# Mutating a nanobody against an MmcB family DNA repair protein

A tryptophan in a surface loop, flanked by a glutamate and a cysteine, is the landmark of this site. The target is an MmcB family DNA repair protein from Rhodobacterales, possibly just one domain of it, and the binder is a nanobody. All structures here are computer models, and their effects on binding are predicted, not measured.

Target sequence: MNNLSLKLQAGQLLARGVCRHLLTHNFTSLEEFTPERGKRVDVMAIGPKGEIWVIECKSGREDFRSDHKWRGYLEWCNRFFWAVDDMFPLELLPEDTGLIIADSYGAEVV

Starting nanobody: QVQLQESGGGLVQAGGSLRLSCAASGSGFRIHLTGWYRQAPGKQREFVAISIGGVYAYAGSVKGRFTISRDNAKNTVYLQMNSLEPEDTAVYYCNVRVRFKTYWGQGTQVTVSA

Co-folded model of the target and the binder:
């Protein structure tokens, strides 16, 4: 398994934990959703009361620093979250966004 | 302001079809997200179908039977419901999202008899 495969696996494991958690709250999740060309969202979750959540999964500093497109997703959702593991440097995250702490088995919305 | 009017509900026998319409009043606004939800008596509202940027998603209970579509020229969203079952009986609501605000319709009753 090469380095690119390991990084994809880490982000996919966070998304899996997020989707598992949200399913217990009656959300329907779409992974790797593309609302328009050139913009891919890691998870979009649709709730029973019309909630539309966009969740971007970040596994490390390099992952977050390279993602400049997230602000364009705000028109597609009523809430936006970063999903990270418990080792992620939280000071990198913007203050006005939501936060989810996740692993491959579940998540907690902070 | 956006106002939504659902229509096309009614009484239908199991196995039948209905097409719901949701007309948005007003003009010149872009609808990025639109969806259908339903609420049966004594139950919580539940997700049915959504259209997001040309991508469609469905609740598992209706996948393969229901199809959401959209006519931008008429500012109207549709829900084609085929192979209807008594469990589909509910008030159906459409919504649309324009920027950061979600607007809901008044609902249309669908009743599926055995």
């Amino acid at each position: 398994m090469n380095n690119l495969s390991l990084k994809l696996q880490a982000g996919q494991l966070l998304a899996r934990g997020v989707c598992r958690h949200l399913l217990t709250h009656n959300f329907t999740s779409l992974e790797e959703f593309t609302p328009e060309r050139g913009k891919r969202v890691d998870v979009m979750a649709i709730g029973p009361k019309g909630e539309i959540w966009v969740i971007e999964c970040k596994s490390g500093r390099e992952d977050f620093r390279s993602d400049h497109k997230w602000r364009g997703y705000l028109e597609w959702c009523n809430r936006f979250f970063w999903a990270v593991d418990d080792m992620f440097p939280l000071e990198l995250l913007p203050e006005d966004t939501g936060l989810i702490i996740a692993d491959s088995y579940g998540a907690e919305v902070v | 302001q956006v106002q939504l009017q659902e229509s096309g509900g009614g009484l239908v026998q199991a196995g039948g079809s209905l097409r719901l319409s949701c007309a948005a009043s007003g003009s010149g606004f872009r609808i990025h997200l639109t969806g259908w939800y339903r609420q049966a008596p004594g139950k919580q509202r539940e997700f049915v179908a959504i259209s997001i940027g040309g991508v469609y998603a469905y609740a598992g209970s209706v996948k393969g039977r229901f199809t959401i579509s959209r006519d931008n020229a008429k500012n109207t969203v549709y829900l084609q419901m085929n192979s209807l079952e008594p469990e589909d009986t509910a008030v159906y609501y459409c919504n649309v999202r324009v920027r950061f605000k979600t607007y809901w319709g008044q609902g249309t009753q669908v009743t599926v008899s055995a």

Numbering runs sequentially along each chain, without an antibody scheme. Mutations always belong to the binder, and both chains have an I52.

Initially, the binder's CDR1 rests on target E75 and W76, CDR2 covers target L30, F33, M44, I46 and W76, and CDR3 reaches target L74, C77 and N78. Framework residues meet target T28, I46 and P48 to G50. Each design is built on and compared with the current lead, at first this starting nanobody.

## Design 1: L33→I + I50→P + I52→Y

What follows from an isomer swap in CDR1, with proline and tyrosine in CDR2?

Result: The calculation strongly disfavors it, and no reliable binding mode emerges. In the lead, binder L33 contacts target W76, I50 contacts target I46, and binder I52 lies against target F33, M44 and W76. Proline may distort the backbone, or tyrosine may crowd this hydrophobic patch.

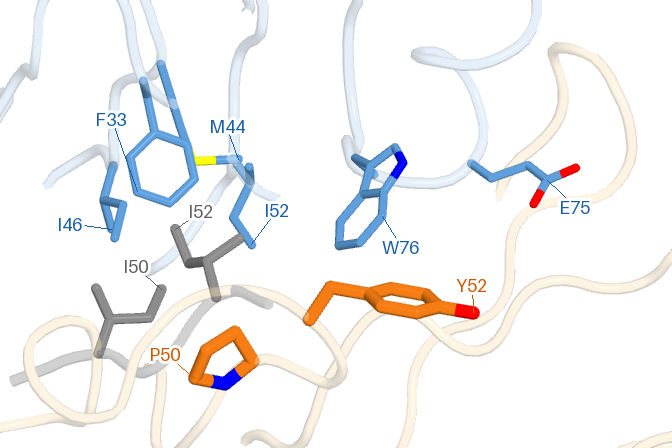
I52→Y and I50→P near target F33, M44, I46 and W76, with old side chains gray, new ones orange and target residues blue. Dashes in these pictures mark polar contacts in a single prediction; only those that persist from model to model count as bonds in the text.

## Design 2: I50→D + I52→V + R99→L

How do aspartate and valine fare in CDR2, with leucine in CDR3?

Result: Predicted affinity is far lower. The complex cannot be modelled with confidence. Aspartate would bring charge beside nonpolar target I46, and valine would fill less of the neighboring patch. Binder R99 only grazes target E75 in the lead.

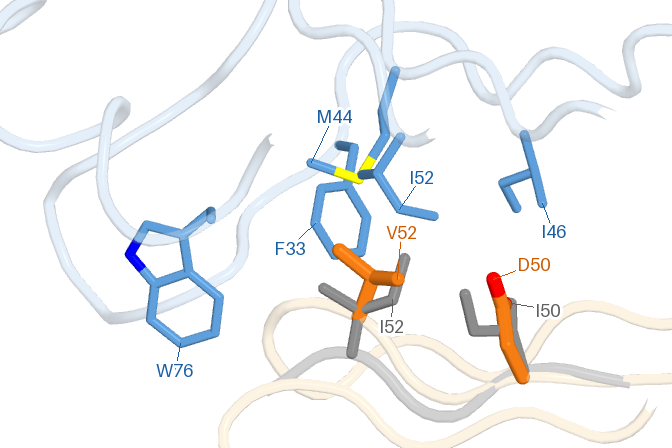
I52→V and I50→D, laid onto the earlier pose, near target F33, M44, I46 and W76.

## Design 3: V55→G + F100→R

What if CDR2 loses a side chain and CDR3 gains a charge?

Result: This pair is predicted to stabilize the complex and becomes the current lead. Binder R100 lies against target L74, as phenylalanine did. G55 largely gives up valine's contact with target F33, but binder G54 gains a backbone hydrogen bond with target P35, and Y37 reaches target I46. Glycine's flexibility may let the loop settle, though neither mutation is tested alone.

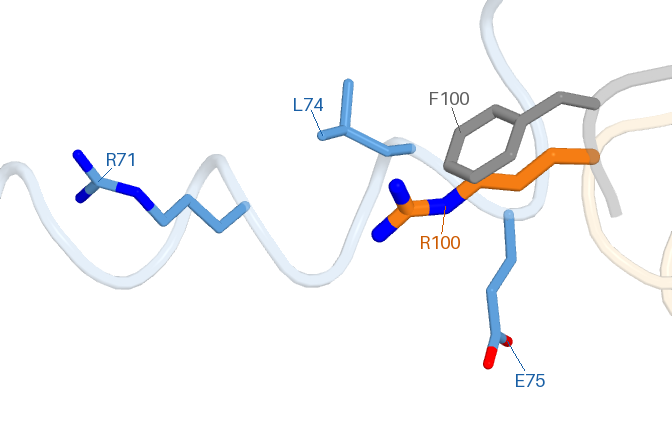
F100→R beside target R71, L74 and E75.

## Design 4: H32→Y + I50→S + Y56→I

How does a larger CDR1 ring combine with smaller CDR2 residues?

Result: The design ranks worse. The binder sits differently, with Y32 touching target P35 as well as W76, and the I56 backbone hydrogen bonding to target T28. Binder S50 still meets target I46, but offers it less nonpolar surface. The shifted pose obscures each mutation's role.

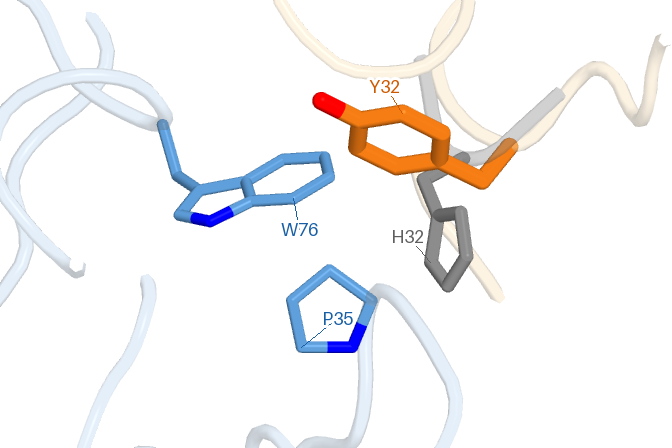
H32→Y near target P35 and W76, with the old binder laid onto the new pose.

## Design 5: I52→V + G54→S + A57→L

What happens when bulk is redistributed along CDR2?

Result: These mutations are expected to hurt badly, and the binder finds no convincing position. The lead has binder I52 against target F33, P35, M44 and W76, G54 bonded to target P35, and A57 against target L30. As in design 2, valine may be too short.

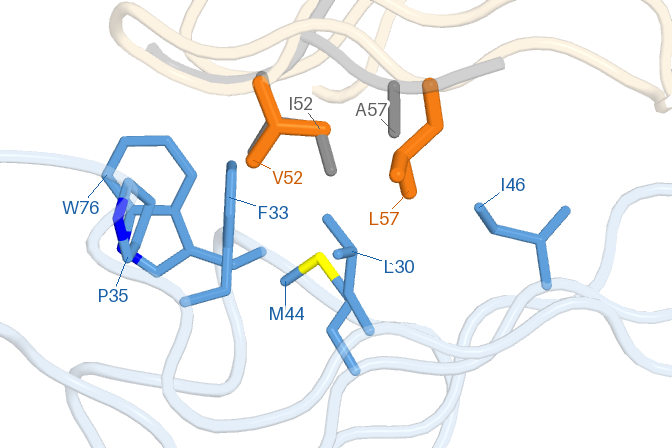
I52→V and A57→L near target L30, F33, M44 and W76.

## Design 6: H32→K + I52→L + A57→I

What does a CDR1 lysine do alongside leucine and isoleucine in CDR2?

Result: Predicted affinity is lower. Binder K32 forms salt bridges with target E36 and E75, and I57 adds target I46 to its L30 contact. However, L52 keeps target F33 and M44 while losing P35 and W76. In the framework, Y37 leaves target I46 and W104 leaves target K49 and G50. These losses may outweigh the gains.

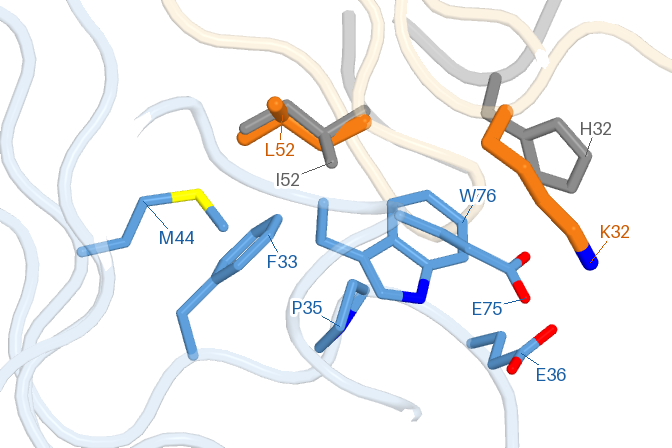
I52→L and H32→K near target F33, E36, M44, E75 and W76.

## Design 7: G28→D + H32→K + A57→I

How do the same lysine and isoleucine behave with a CDR1 aspartate?

Result: The combination is disfavored by the calculation. Binder D28, like the glycine, has no lasting target contact. K32 pairs with target E36 and I57 reaches target I46, but binder Y37, F47 and G54 lose their links to target I46, T28 and P35, respectively. A new salt bridge does not guarantee a better prediction.

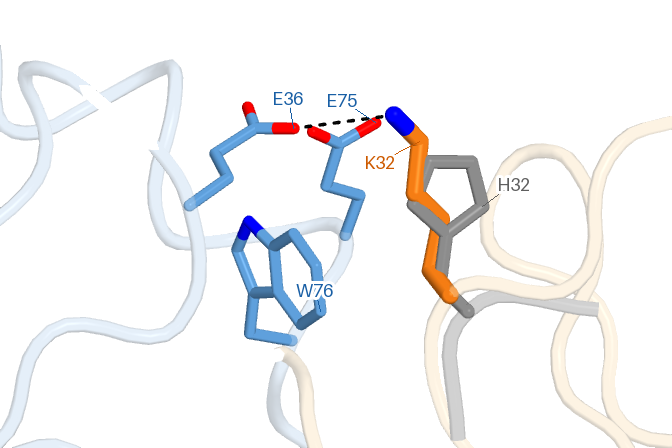
H32→K beside target E36, E75 and W76.

## Design 8: I52→F + G53→S + G55→K

What comes of enlarging three CDR2 residues?

Result: The change is predicted to destabilize the complex severely, leaving no dependable pose. A rigid phenyl ring may not fit between target F33, M44 and W76. Replacing both glycines, which skim target P35, could also restrict the loop.

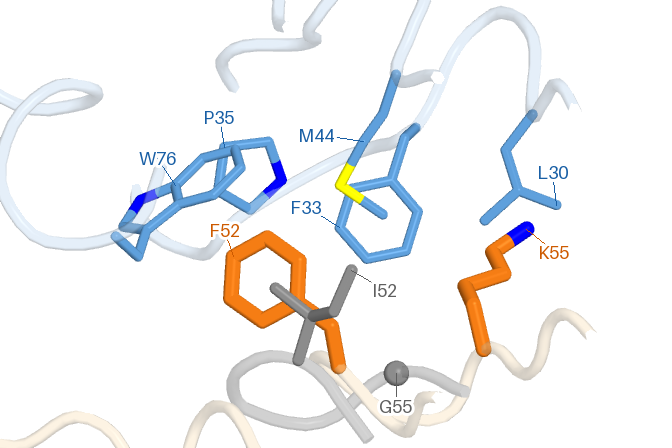
I52→F and G55→K near target F33, P35, M44 and W76.

## Design 9: Y56→I + R100→Y

What if CDR2 gives up a tyrosine and CDR3 acquires one?

Result: Predicted affinity is essentially unchanged, so the lead stays. Binder position 56 only brushes target F33 with either side chain. Y100 loses arginine's contact with target L74, which suggests that this contact is dispensable here.

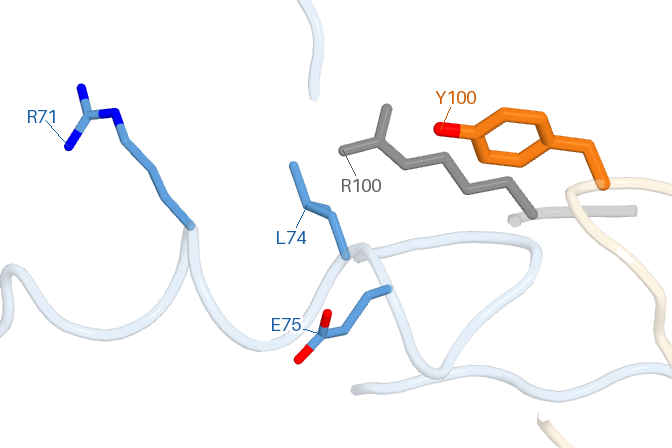
R100→Y near target R71, L74 and E75.

## Design 10: L33→K + I52→V + R100→K

How do two lysines combine with valine in CDR2?

Result: This design ranks far worse. Its placement on the target is uncertain. Binder L33 rests on target I52 in the lead, so lysine could bury a charge there, while K100 preserves the charge near target L74. Valine at binder 52 again accompanies a lost pose.

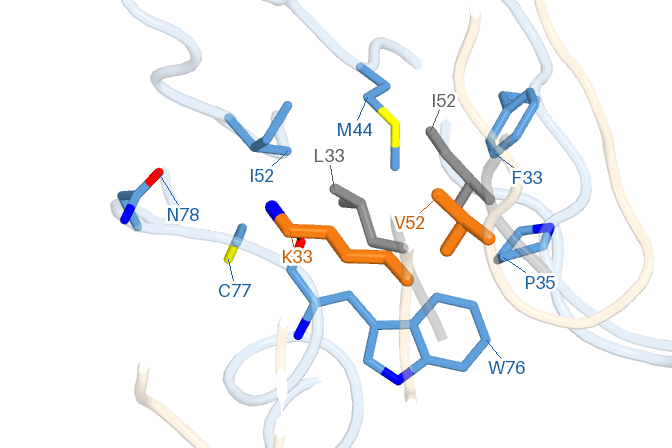
I52→V and L33→K near target F33, M44, I52 and W76.

## Design 11: G54→W + A57→W + R100→W

What is the effect of three tryptophans?

Result: They are strongly disfavored by the calculation, with no credible complex to inspect. The replaced residues face target P35, L30 and L74, respectively. Crowding is plausible, especially where a small alanine meets target L30, but no single ring can be blamed.

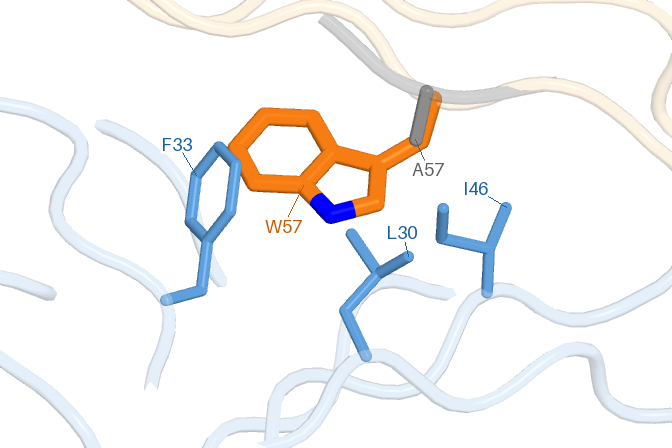
A57→W, laid onto the earlier pose, near target L30, F33 and I46.

## Design 12: H32→Y + I50→L + I52→Y

How do two tyrosines and a leucine perform?

Result: Predicted affinity falls sharply, and no clear pose remains. Leucine keeps the chemistry facing target I46, and binder Y32 still allowed a pose in design 4. Suspicion therefore falls on Y52, perhaps too bulky beside target F33 and M44.

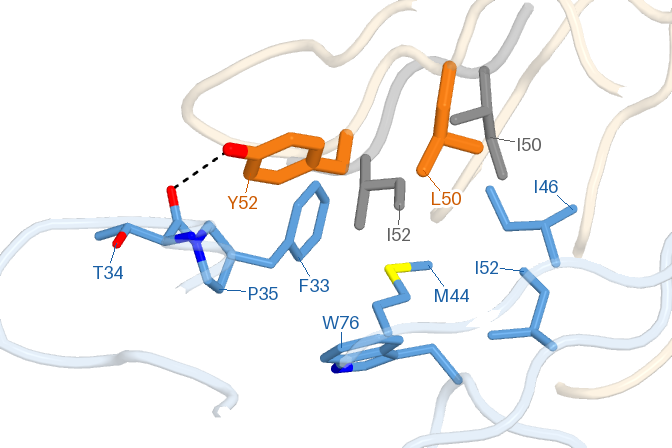
I52→Y and I50→L near target F33, M44, I46 and W76.

## Design 13: L33→A + Y58→R

What follows from trimming CDR1 and adding a CDR2 arginine?

Result: The design ranks about level with the lead and is not kept. Binder A33 nearly loses target I52, but I50 picks it up, perhaps compensating. Binder H32 and R97 gain packing against target E75 and C77, respectively. Neither residue at binder 58 engages the target consistently.

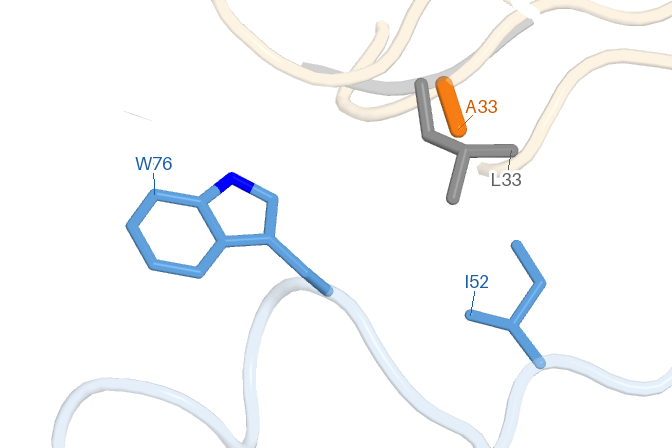
L33→A near target I52 and W76.

## Design 14: H32→K + L33→A + G54→E

What if lysine and alanine in CDR1 join glutamate in CDR2?

Result: The calculation strongly favors this design, which becomes the current lead. Binder K32 lies against target E75, where histidine lay against W76, placing positive charge by an acidic residue. A33 is only lightly engaged, and I50 again covers target I52. E54 preserves the backbone bond with target P35. K32 and A33 have each appeared without a gain, so E54 or the combination may be responsible; the contacts leave the size of the effect unexplained.

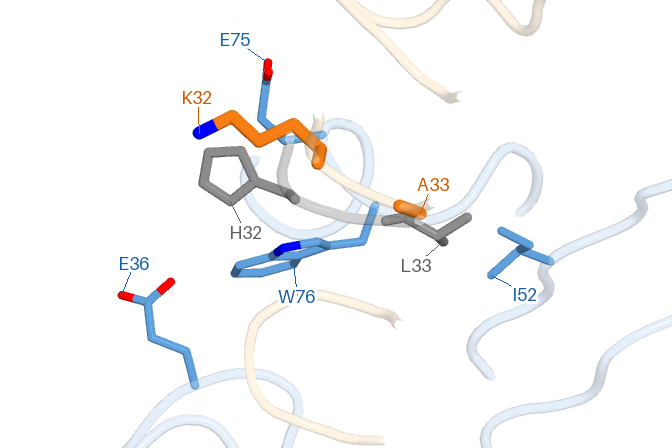
H32→K and L33→A near target E36, I52, E75 and W76.

## Design 15: T34→M + I52→L + R97→L

What do a methionine and two leucines bring?

Result: They are expected to help, and all three carry forward in the new lead. Binder R97 had hydrogen bonded to the backbone of target L74, W76 and C77. L97 instead nestles against target I52, W76 and C77, plausibly trading polar bonds for hydrophobic burial. L52 keeps target F33 and M44 but releases W76, which binder K32 now touches. Binder E54 adds contact with target E36, while M34, like threonine, makes no persistent contact.

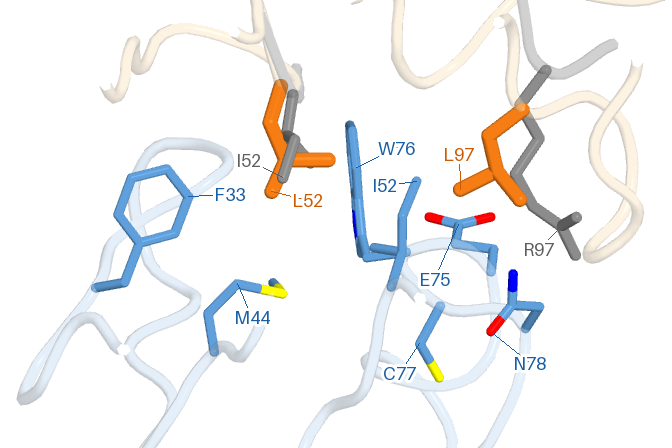
R97→L and I52→L near target F33, M44, I52, W76 and C77.

## Design 16: F29→K + A57→I

How does the CDR2 isoleucine fare with a different CDR1 lysine?

Result: The calculation shows no real preference, and the lead stands. Binder I57 extends from target L30 to F33 and I46, and L52 regains target W76. Position 29 stays out of steady contact. Extra packing evidently need not raise predicted affinity.

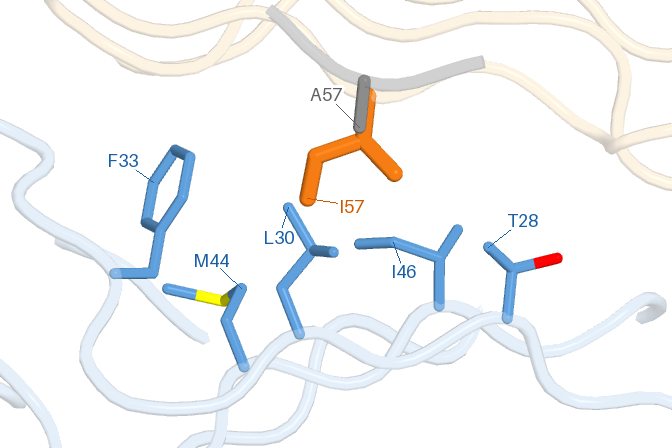
A57→I near target L30, F33 and I46.

## Design 17: K32→I + A33→S + G53→L

What happens with an uncharged CDR1 pair and another CDR2 leucine?

Result: The mutations are predicted to destabilize the complex. Binder I32 keeps target W76 but loses the lead's salt bridge with target E75, a possible cost. S33 remains peripheral and L53 leans on target W76. Binder R30 takes over the E75 bridge, and R100 and T102 hydrogen bond to target C77 and N78, apparently without compensating.

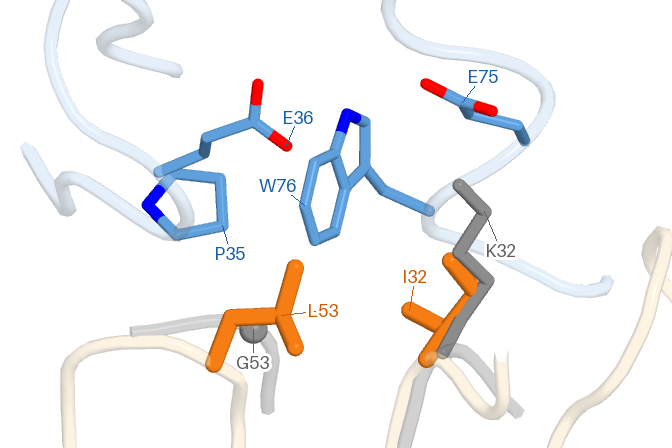
K32→I and G53→L near target P35, E36, E75 and W76.

## Design 18: I50→N + G53→A + Y56→D

How does CDR2 respond to two polar residues and an alanine?

Result: It ranks worse. Binder N50 keeps target I46 but loses target I52, and its amide may suit these nonpolar neighbors poorly. D56 drifts clear of target F33. Meanwhile, A53 touches target W76 and bonds to the target P35 backbone, and binder Y37 bonds to the backbone of target G47 and G50.

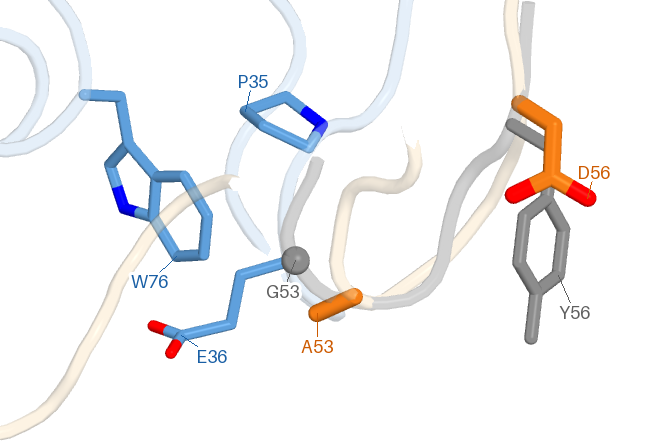
G53→A and Y56→D near target P35, E36 and W76.

## Design 19: E54→W + G55→V + R100→Y

What if two aromatics arrive and valine returns to CDR2?

Result: This set is expected to hurt. Binder W54 retains the bond with target P35 and reaches target R37, while V55 regains target F33. Y100 contacts target L74 and E75 but lacks arginine's hydrogen bond to the L74 backbone. Losing that bond, glycine's flexibility or glutamate's charge could each contribute.

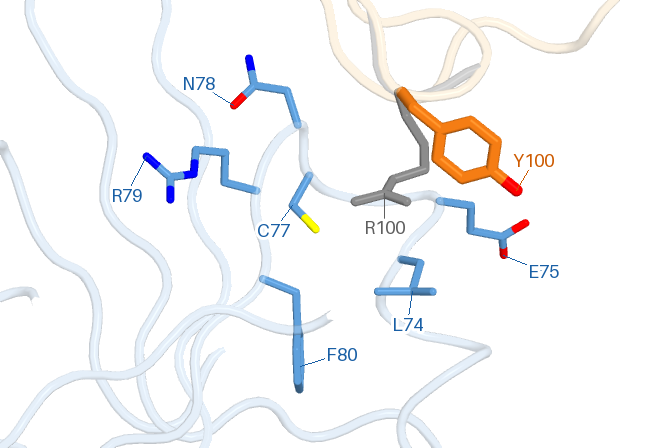
R100→Y near target L74, E75 and C77.

## What this target wants from a binder

Design 15 is the best overall, ranking far better than the start with a confidently modelled interface. It carries H32→K + L33→A + T34→M + I52→L + G54→E + V55→G + R97→L + F100→R.

Final nanobody: QVQLQESGGGLVQAGGSLRLSCAASGSGFRIKAMGWYRQAPGKQREFVAISLGEGYAYAGSVKGRFTISRDNAKNTVYLQMNSLEPEDTAVYYCNVLVRRKTYWGQGTQVTVSA

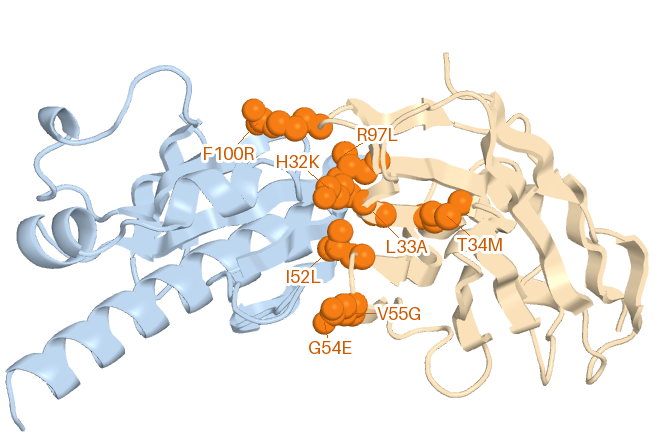
The whole final complex, with the target pale blue, the binder pale orange and side chains that differ from the start as orange spheres.

The predictions favor medium-sized aliphatic residues at the center: binder I50 against target I46 and I52, leucine or isoleucine at binder 52 against target F33 and M44, and L97 against target I52, W76 and C77. Alanine suffices at binder 33 and 57.

At the rim, they favor binder K32 by target E75, E54 with its backbone bonded to target P35, a flexible G55, and R100 bonded to the target L74 backbone. The framework stays intact, with F47 on target T28 and I46, Y37 and W104 along target P48 to G50, and Q44 hydrogen bonded to target N26.

The predictions argue against valine or aromatics at binder 52, which always accompany a lost pose, and against polar residues or proline at binder 50. Because every design changes several residues, these preferences are inferences from combinations.